The starting design is a 79-residue minibinder that sits against a PaaI family thioesterase from Xenophilus.

Target sequence: MSEPAGAATRRPDPALRARVARIFEGAPFVADIGLQLVDAGQGWCETALPLAARHLQHGGVAHAGVISTLADHTAGAAAQTLCAPGQTVVTAEFKLNLLRPGQGRLLCVAEVLKAGRNFHVVEAEVFGQRGSEQVRVAKFNGTMAIVAGDF

Starting binder sequence: SDYELVEFKIEEKGKKTFLYAYYYEKTDSPKYEIVILLLFIFDENGNASFISLPLRFPKDAKVDMDEVAEEFIEILANH

Structure prediction before any mutation:
């Protein structure tokens, strides 16, 4: 089920996964859409979104806003794994390329490409399952700003 | 009452021109300041983009907003 782009440095980290899980629990909008944490480690995060009727446009494929939310939140979570206590992130900017229709169960893998003092550069990919194949649905590239947080 | 500070910096990386300003928003927080970073981006073809980025810092951090803006510009110039 989890098929991240297989870099040797993407090792699951239970402590970071637990921190990311708390971030998901504190985000009611994320819970409302049904975004699921799959795993996380230093500088990366994987999530899933089983599509339901509420996510779909009339043609039976995921609305672009749903795909955007999935990618942005997963990218933010990846950046969060690198934050110190008392820090969080907000999205400063991103570009989303919609490549193919989103159907079925979506998977998203995000990775910090460059860690910085005030910003992390992050990419993410969204995949959909089609039969036995993964189909690349979207590509996200963005910048996460590091800000103070209460958690 | 609020004074908007506008500083212009021109960097030719990826052939883009960047202008930025920032100001502090009033907040009830005893711990944090909110700083709004405004960034205008002009490419070599005359296309313009605008980013408004709310940032939050501890009140005593004394963040150098010029350094923050420079870091963001460096990222954007390389993309």
């Amino acid at each position: 089920m989890s098929e991240p782009a297989g870099a040797a440095t993407r090792r699951p980290d239970p402590a970071l996964r637990a921190r990311v899980a708390r971030i998901f629990e504190g985000a009611p909008f994320v819970a409302d859409i049904g975004l699921q944490l799959v795993d996380a480690g230093q500088g990366w995060c994987e999530t899933a979104l089983p599509l339901a009727a509420r996510h779909l446009q009339h043609g039976g494929v995921a609305h672009a806003g749903v795909i955007s939310t999935l990618a942005d939140h997963t990218a933010g979570a990846a950046a969060q794994t690198l934050c110190a206590p008392g820090q969080t992130v907000v999205t400063a900017e991103f570009k989303l390329n919609l490549l193919r229709p989103g159907q079925g169960r979506l998977l998203c893998v995000a990775e910090v490409l460059k860690a910085g003092r005030n910003f992390h550069v992050v990419e993410a990919e969204v995949f959909g399952q089609r039969g036995s194949e993964q189909v690349r649905v979207a590509k996200f590239n963005g910048t996460m700003a590091i800000v103070a947080g209460d958690f | 009452s609020d004074y908007e500070l506008v500083e212009f910096k021109i960097e030719e990386k990826g052939k883009k021109t960047f202008l930025y300003a920032y100001y502090y928003e009033k907040t009830d927080s005893p711990k944090y300041e909110i700083v709004i970073l405004l960034l205008f981006i002009f490419d070599e073809n005359g296309n313009a983009s605008f980013i408004s980025l709310p940032l939050r810092f501890p009140k005593d951090a004394k963040v150098d907003m010029d350094e923050v803006a420079e870091e963001f510009i460096e990222i954007l110039a390389n993309h």

The structures and binding effects described here may be plausible, but all are predictions and none is a measurement.

The binder's fourth strand runs along the target, with Ile51, Leu53, Leu55, Arg56 and Pro58 meeting a surface that includes the target's Ala92, Glu93, Val147 and Ala148. Tyr32, from the binder's third strand, also touches that last alanine. The binder's helix brings Glu67, Val68, Glu71, Phe72, Ile75 and Leu76 to a patch around the target's Phe119 and the loop just before it. Every mutation is made in the binder and judged against the template, meaning the best design so far, which at first is the starting design.

The first design changes proline 54 to valine, and the predicted effect is strongly negative. Pro54, in the fourth strand, only grazes the target's Val90, yet the mutant has no reliable docked position. So slight a contact does not explain the loss; proline's ring may instead be holding the strand in a useful shape.

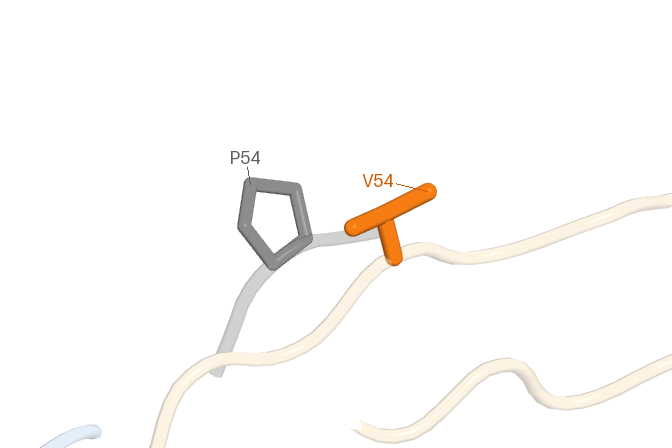
Proline 54 to valine, with no target residue near enough to draw; close-ups show the old side chain in gray, the new one in orange and target residues in blue. Here and below, any dashes link polar atoms that lie close in one sampled model; the text goes by what most predictions agree on, which may be fewer bonds.

Mutating isoleucine 75 to proline is expected to hurt badly. Ile75 rests on the target's Phe119 and Val121, and with proline the binder cannot be placed with confidence. Proline offers less hydrophobic reach and lacks the backbone NH that a helix uses for hydrogen bonding.

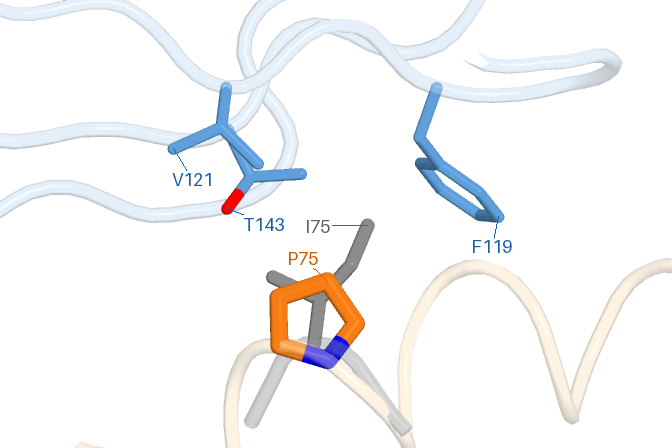
Isoleucine 75 to proline, overlaid on the template's pose, with the target's Phe119, Val121 and Thr143.

Changing isoleucine 75 to tryptophan also underperforms by a wide margin in silico, leaving no dependable pose. Tryptophan is hydrophobic, but its double ring is probably too bulky for the space beside the target's Phe119 and Val121. Together, these substitutions suggest a need for a medium-sized side chain that a helix can accommodate.

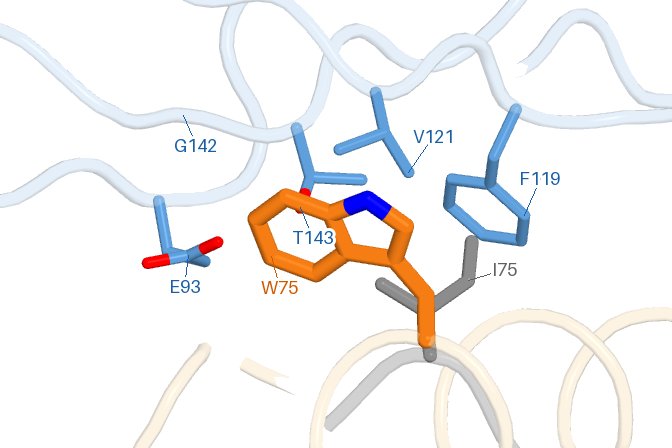
Isoleucine 75 to tryptophan, overlaid on the template's pose, near the target's Glu93, Phe119, Val121 and Thr143.

Turning leucine 53 to lysine is predicted to diminish binding sharply. From the fourth strand, Leu53 nestles against the target's Ala92, Phe119 and Ala145, while the mutant's placement is uncertain. These nonpolar neighbors would offer a charged amine little in return for the water it gives up.

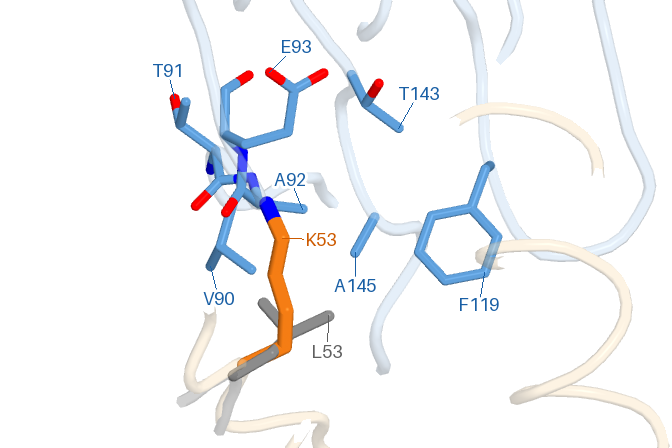
Leucine 53 to lysine, overlaid on the template's pose, near the target's Ala92, Phe119 and Ala145.

For glutamate 71 to tyrosine, the predicted effect is heavily negative. Glu71 reaches from the helix to hydrogen-bond with the backbone of the target's Arg117, Asn118 and Phe119, lies against these residues, and also bonds to the Asn118 side chain. No convincing complex emerges with tyrosine, whose large ring and lone hydroxyl seem a poor substitute for a compact carboxylate.

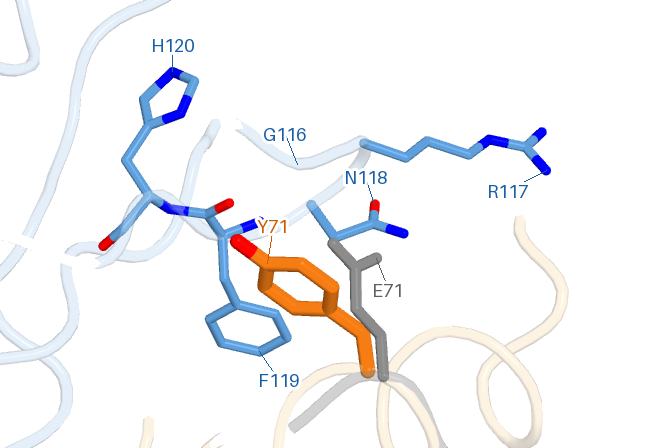
Glutamate 71 to tyrosine, overlaid on the template's pose, beside the target's Gly116 through His120.

A design with glutamate 71 to valine falls far below the template in silico and has no trustworthy pose. Valine's short hydrocarbon side chain cannot make any of glutamate's hydrogen bonds, so it would leave the target's loop without its polar partner.

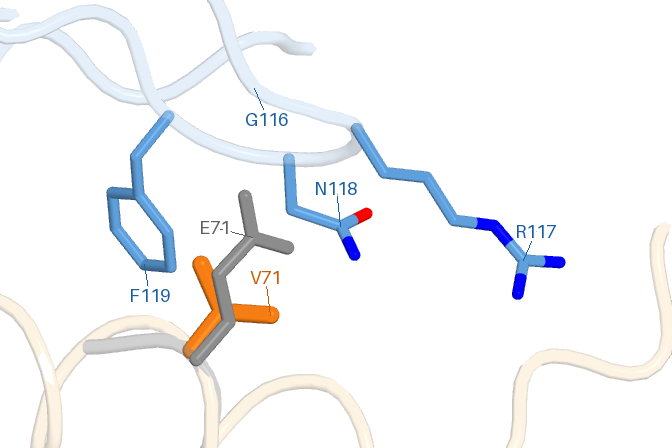
Glutamate 71 to valine, overlaid on the template's pose, beside the target's Gly116 through Phe119.

With phenylalanine 72 to isoleucine, predicted binding is essentially unchanged, and the template stays as it is. Phe72 spreads from the helix across the target's Ala92, Glu93, Phe119 and Thr143, whereas isoleucine touches only Phe119. The ring's wider coverage therefore appears dispensable.

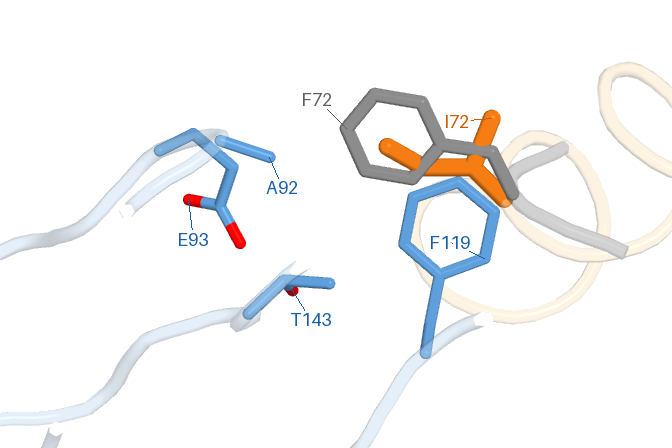
Phenylalanine 72 to isoleucine, with the target's Ala92, Glu93, Phe119 and Thr143.

Shortening glutamate 71 to aspartate is expected to hurt, though less than tyrosine or valine does. The binder's position is again uncertain. Aspartate keeps the negative charge but is one carbon shorter, and may not reach the backbone of the target's Arg117 through Phe119 at the right angle.

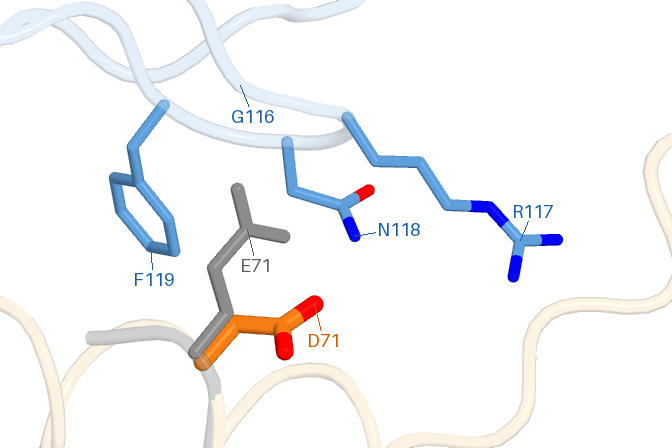
Glutamate 71 to aspartate, overlaid on the template's pose, beside the target's Gly116 through Phe119.

The mutation of arginine 56 to proline underperforms in silico. Arg56, in the fourth strand, lies against the target's Ala148, pairs with it backbone to backbone, and makes a further hydrogen bond to its backbone. The mutant does not dock convincingly, perhaps because proline removes both the backbone NH and the side chain's hydrogen-bond donors.

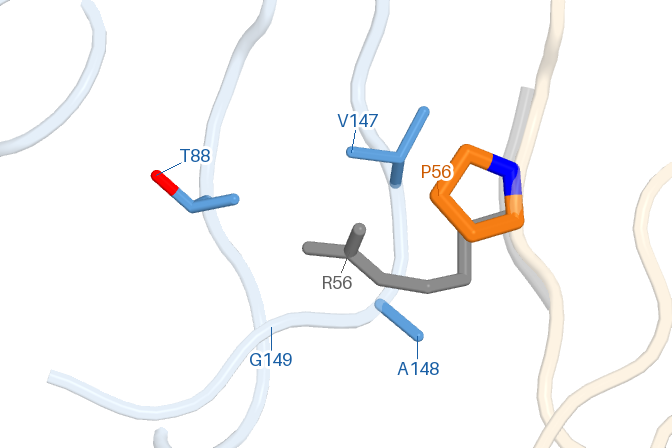
Arginine 56 to proline, with the target's Thr88, Val147, Ala148 and Gly149.

Switching glutamate 67 to lysine is predicted to diminish binding greatly. Glu67, on the helix, forms a salt bridge with the target's Arg117, and the mutant has no secure pose. Reversing the charge would replace that attraction with repulsion, so this design cannot tell us what simply removing the bridge would cost.

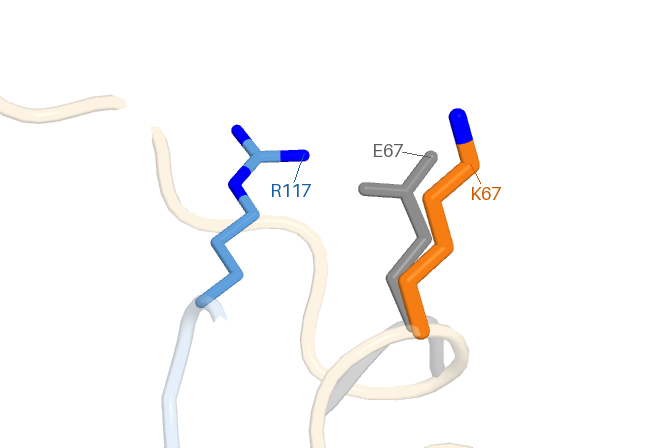
Glutamate 67 to lysine, overlaid on the template's pose, with the target's Arg117.

When the mutation is glutamate 71 to glutamine, the predicted effect is strongly negative, and no reliable complex forms. Glutamine has the same reach but is neutral, with a donor NH2 in place of an acceptor oxygen. Taken with the other substitutions here, this suggests that the target's loop needs both the charge and the length of glutamate.

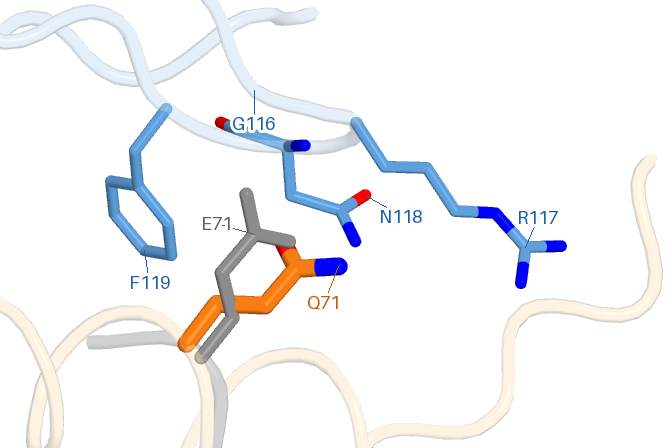
Glutamate 71 to glutamine, overlaid on the template's pose, beside the target's Gly116 through Phe119.

Replacing leucine at the fourth strand's nonpolar contact, leucine 53 to serine, is expected to hurt, although less severely than lysine. The binder again lacks a dependable position. Serine is probably too small and polar to cover the target's Ala92, Phe119 and Ala145, but it avoids burying a charge.

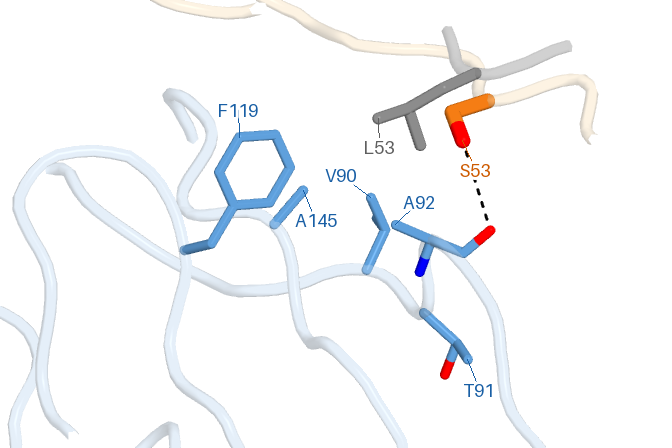
Leucine 53 to serine, with the target's Val90, Thr91, Ala92, Phe119 and Ala145.

Changing phenylalanine 57 to tyrosine is predicted to boost binding greatly, and this design becomes the template. Either ring, in the fourth strand, only brushes the target's Ile146 and Ala148, and the binder's Leu53 now loses its contact with the target's Ala145. The contacts do not account for the gain. The added hydroxyl might influence the binder's own structure, but that is conjecture.

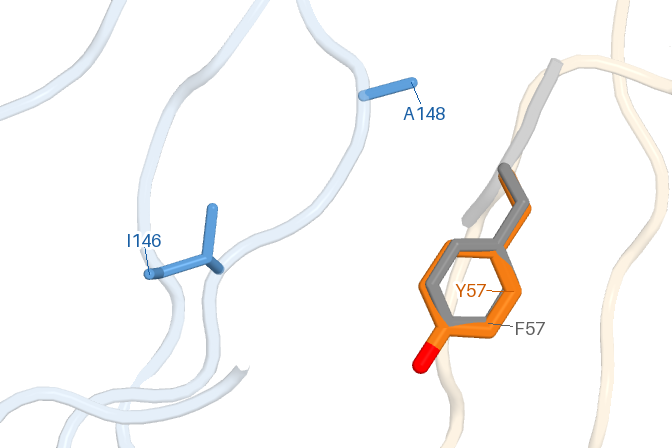
Phenylalanine 57 to tyrosine, with the target's Ile146 and Ala148.

On the template carrying Tyr57, arginine 56 to methionine underperforms badly in silico. Methionine still lies against the target's Ala148 and keeps the backbone pairing, but the additional hydrogen bond to that alanine's backbone disappears. Arginine's polar, positively charged tip, which proline also lacks, thus seems to matter in its own right.

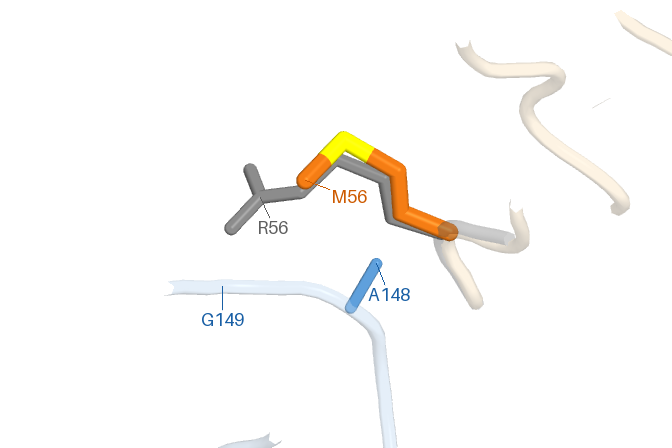
Arginine 56 to methionine, with the target's Ala148 and Gly149.

Mutating phenylalanine 72 to valine in the same template is expected to hurt considerably. The ring's contacts with the target's Ala92, Glu93, Phe119 and Thr143 give way to an uncertain pose. Since isoleucine was tolerated, albeit before Tyr57 was present, valine may simply be too short to rest well on the target's Phe119.

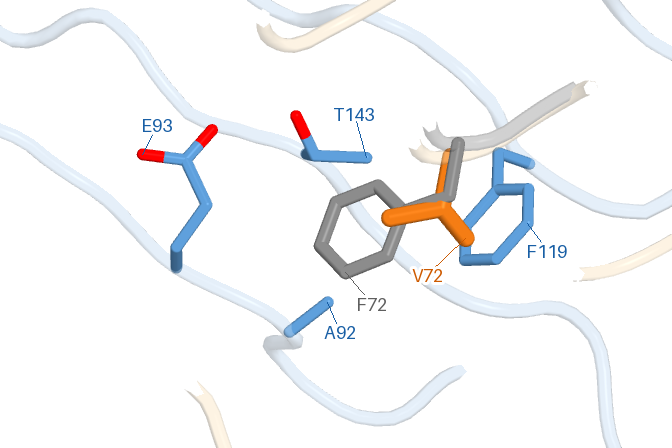
Phenylalanine 72 to valine, overlaid on the template's pose, with the target's Ala92, Glu93, Phe119 and Thr143.

For phenylalanine 72 to leucine, the predicted effect is positive, and the mutation joins Tyr57 in the template. Like isoleucine, leucine keeps only the contact with the target's Phe119, so added contacts cannot explain the improvement. Leucine is longer than valine and generally suits a helix better than valine or isoleucine, which may let it fit more comfortably.

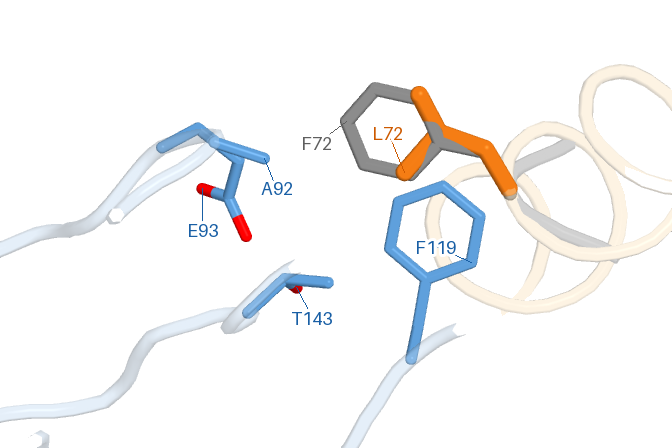
Phenylalanine 72 to leucine, with the target's Ala92, Glu93, Phe119 and Thr143.

The best design overall carries phenylalanine 57 to tyrosine and phenylalanine 72 to leucine. It far outperforms the starting design in silico, and its interface is modelled with confidence.

Final binder sequence: SDYELVEFKIEEKGKKTFLYAYYYEKTDSPKYEIVILLLFIFDENGNASFISLPLRYPKDAKVDMDEVAEELIEILANH

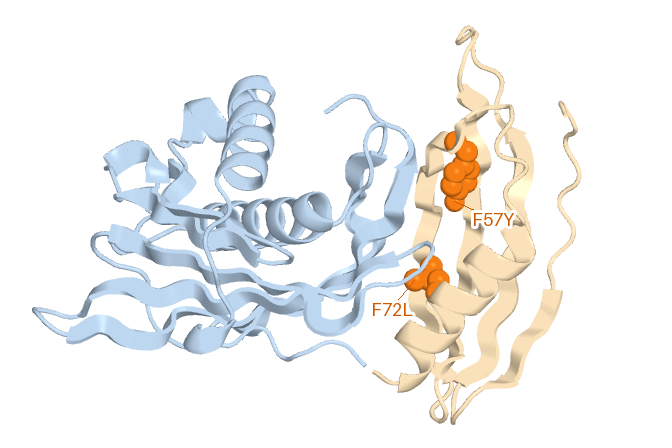
The final complex, with the target in pale blue, the binder in pale orange and the mutated side chains, Tyr57 and Leu72, as orange spheres.

Against this target, the predictions favor a binder that surrounds the target's Phe119 with medium-sized hydrophobic side chains, here Leu53, Leu72 and Ile75. They favor glutamate at binder position 71, to hydrogen-bond with the backbone of the target's Arg117 through Phe119, and arginine at position 56, to engage the target's Ala148 through both backbone and side chain. Pro54 and Tyr57 are preferred too, although their light contacts do not show why.

The predictions argue against lysine or serine at binder position 53, valine at 72, proline or tryptophan at 75, and even close relatives of glutamate at 71. A positive charge at position 67, facing the target's Arg117, is also disfavored, though the final model no longer shows the Glu67 salt bridge. Throughout, they favor a side chain of suitable length, shape and charge over one that merely touches more of the target.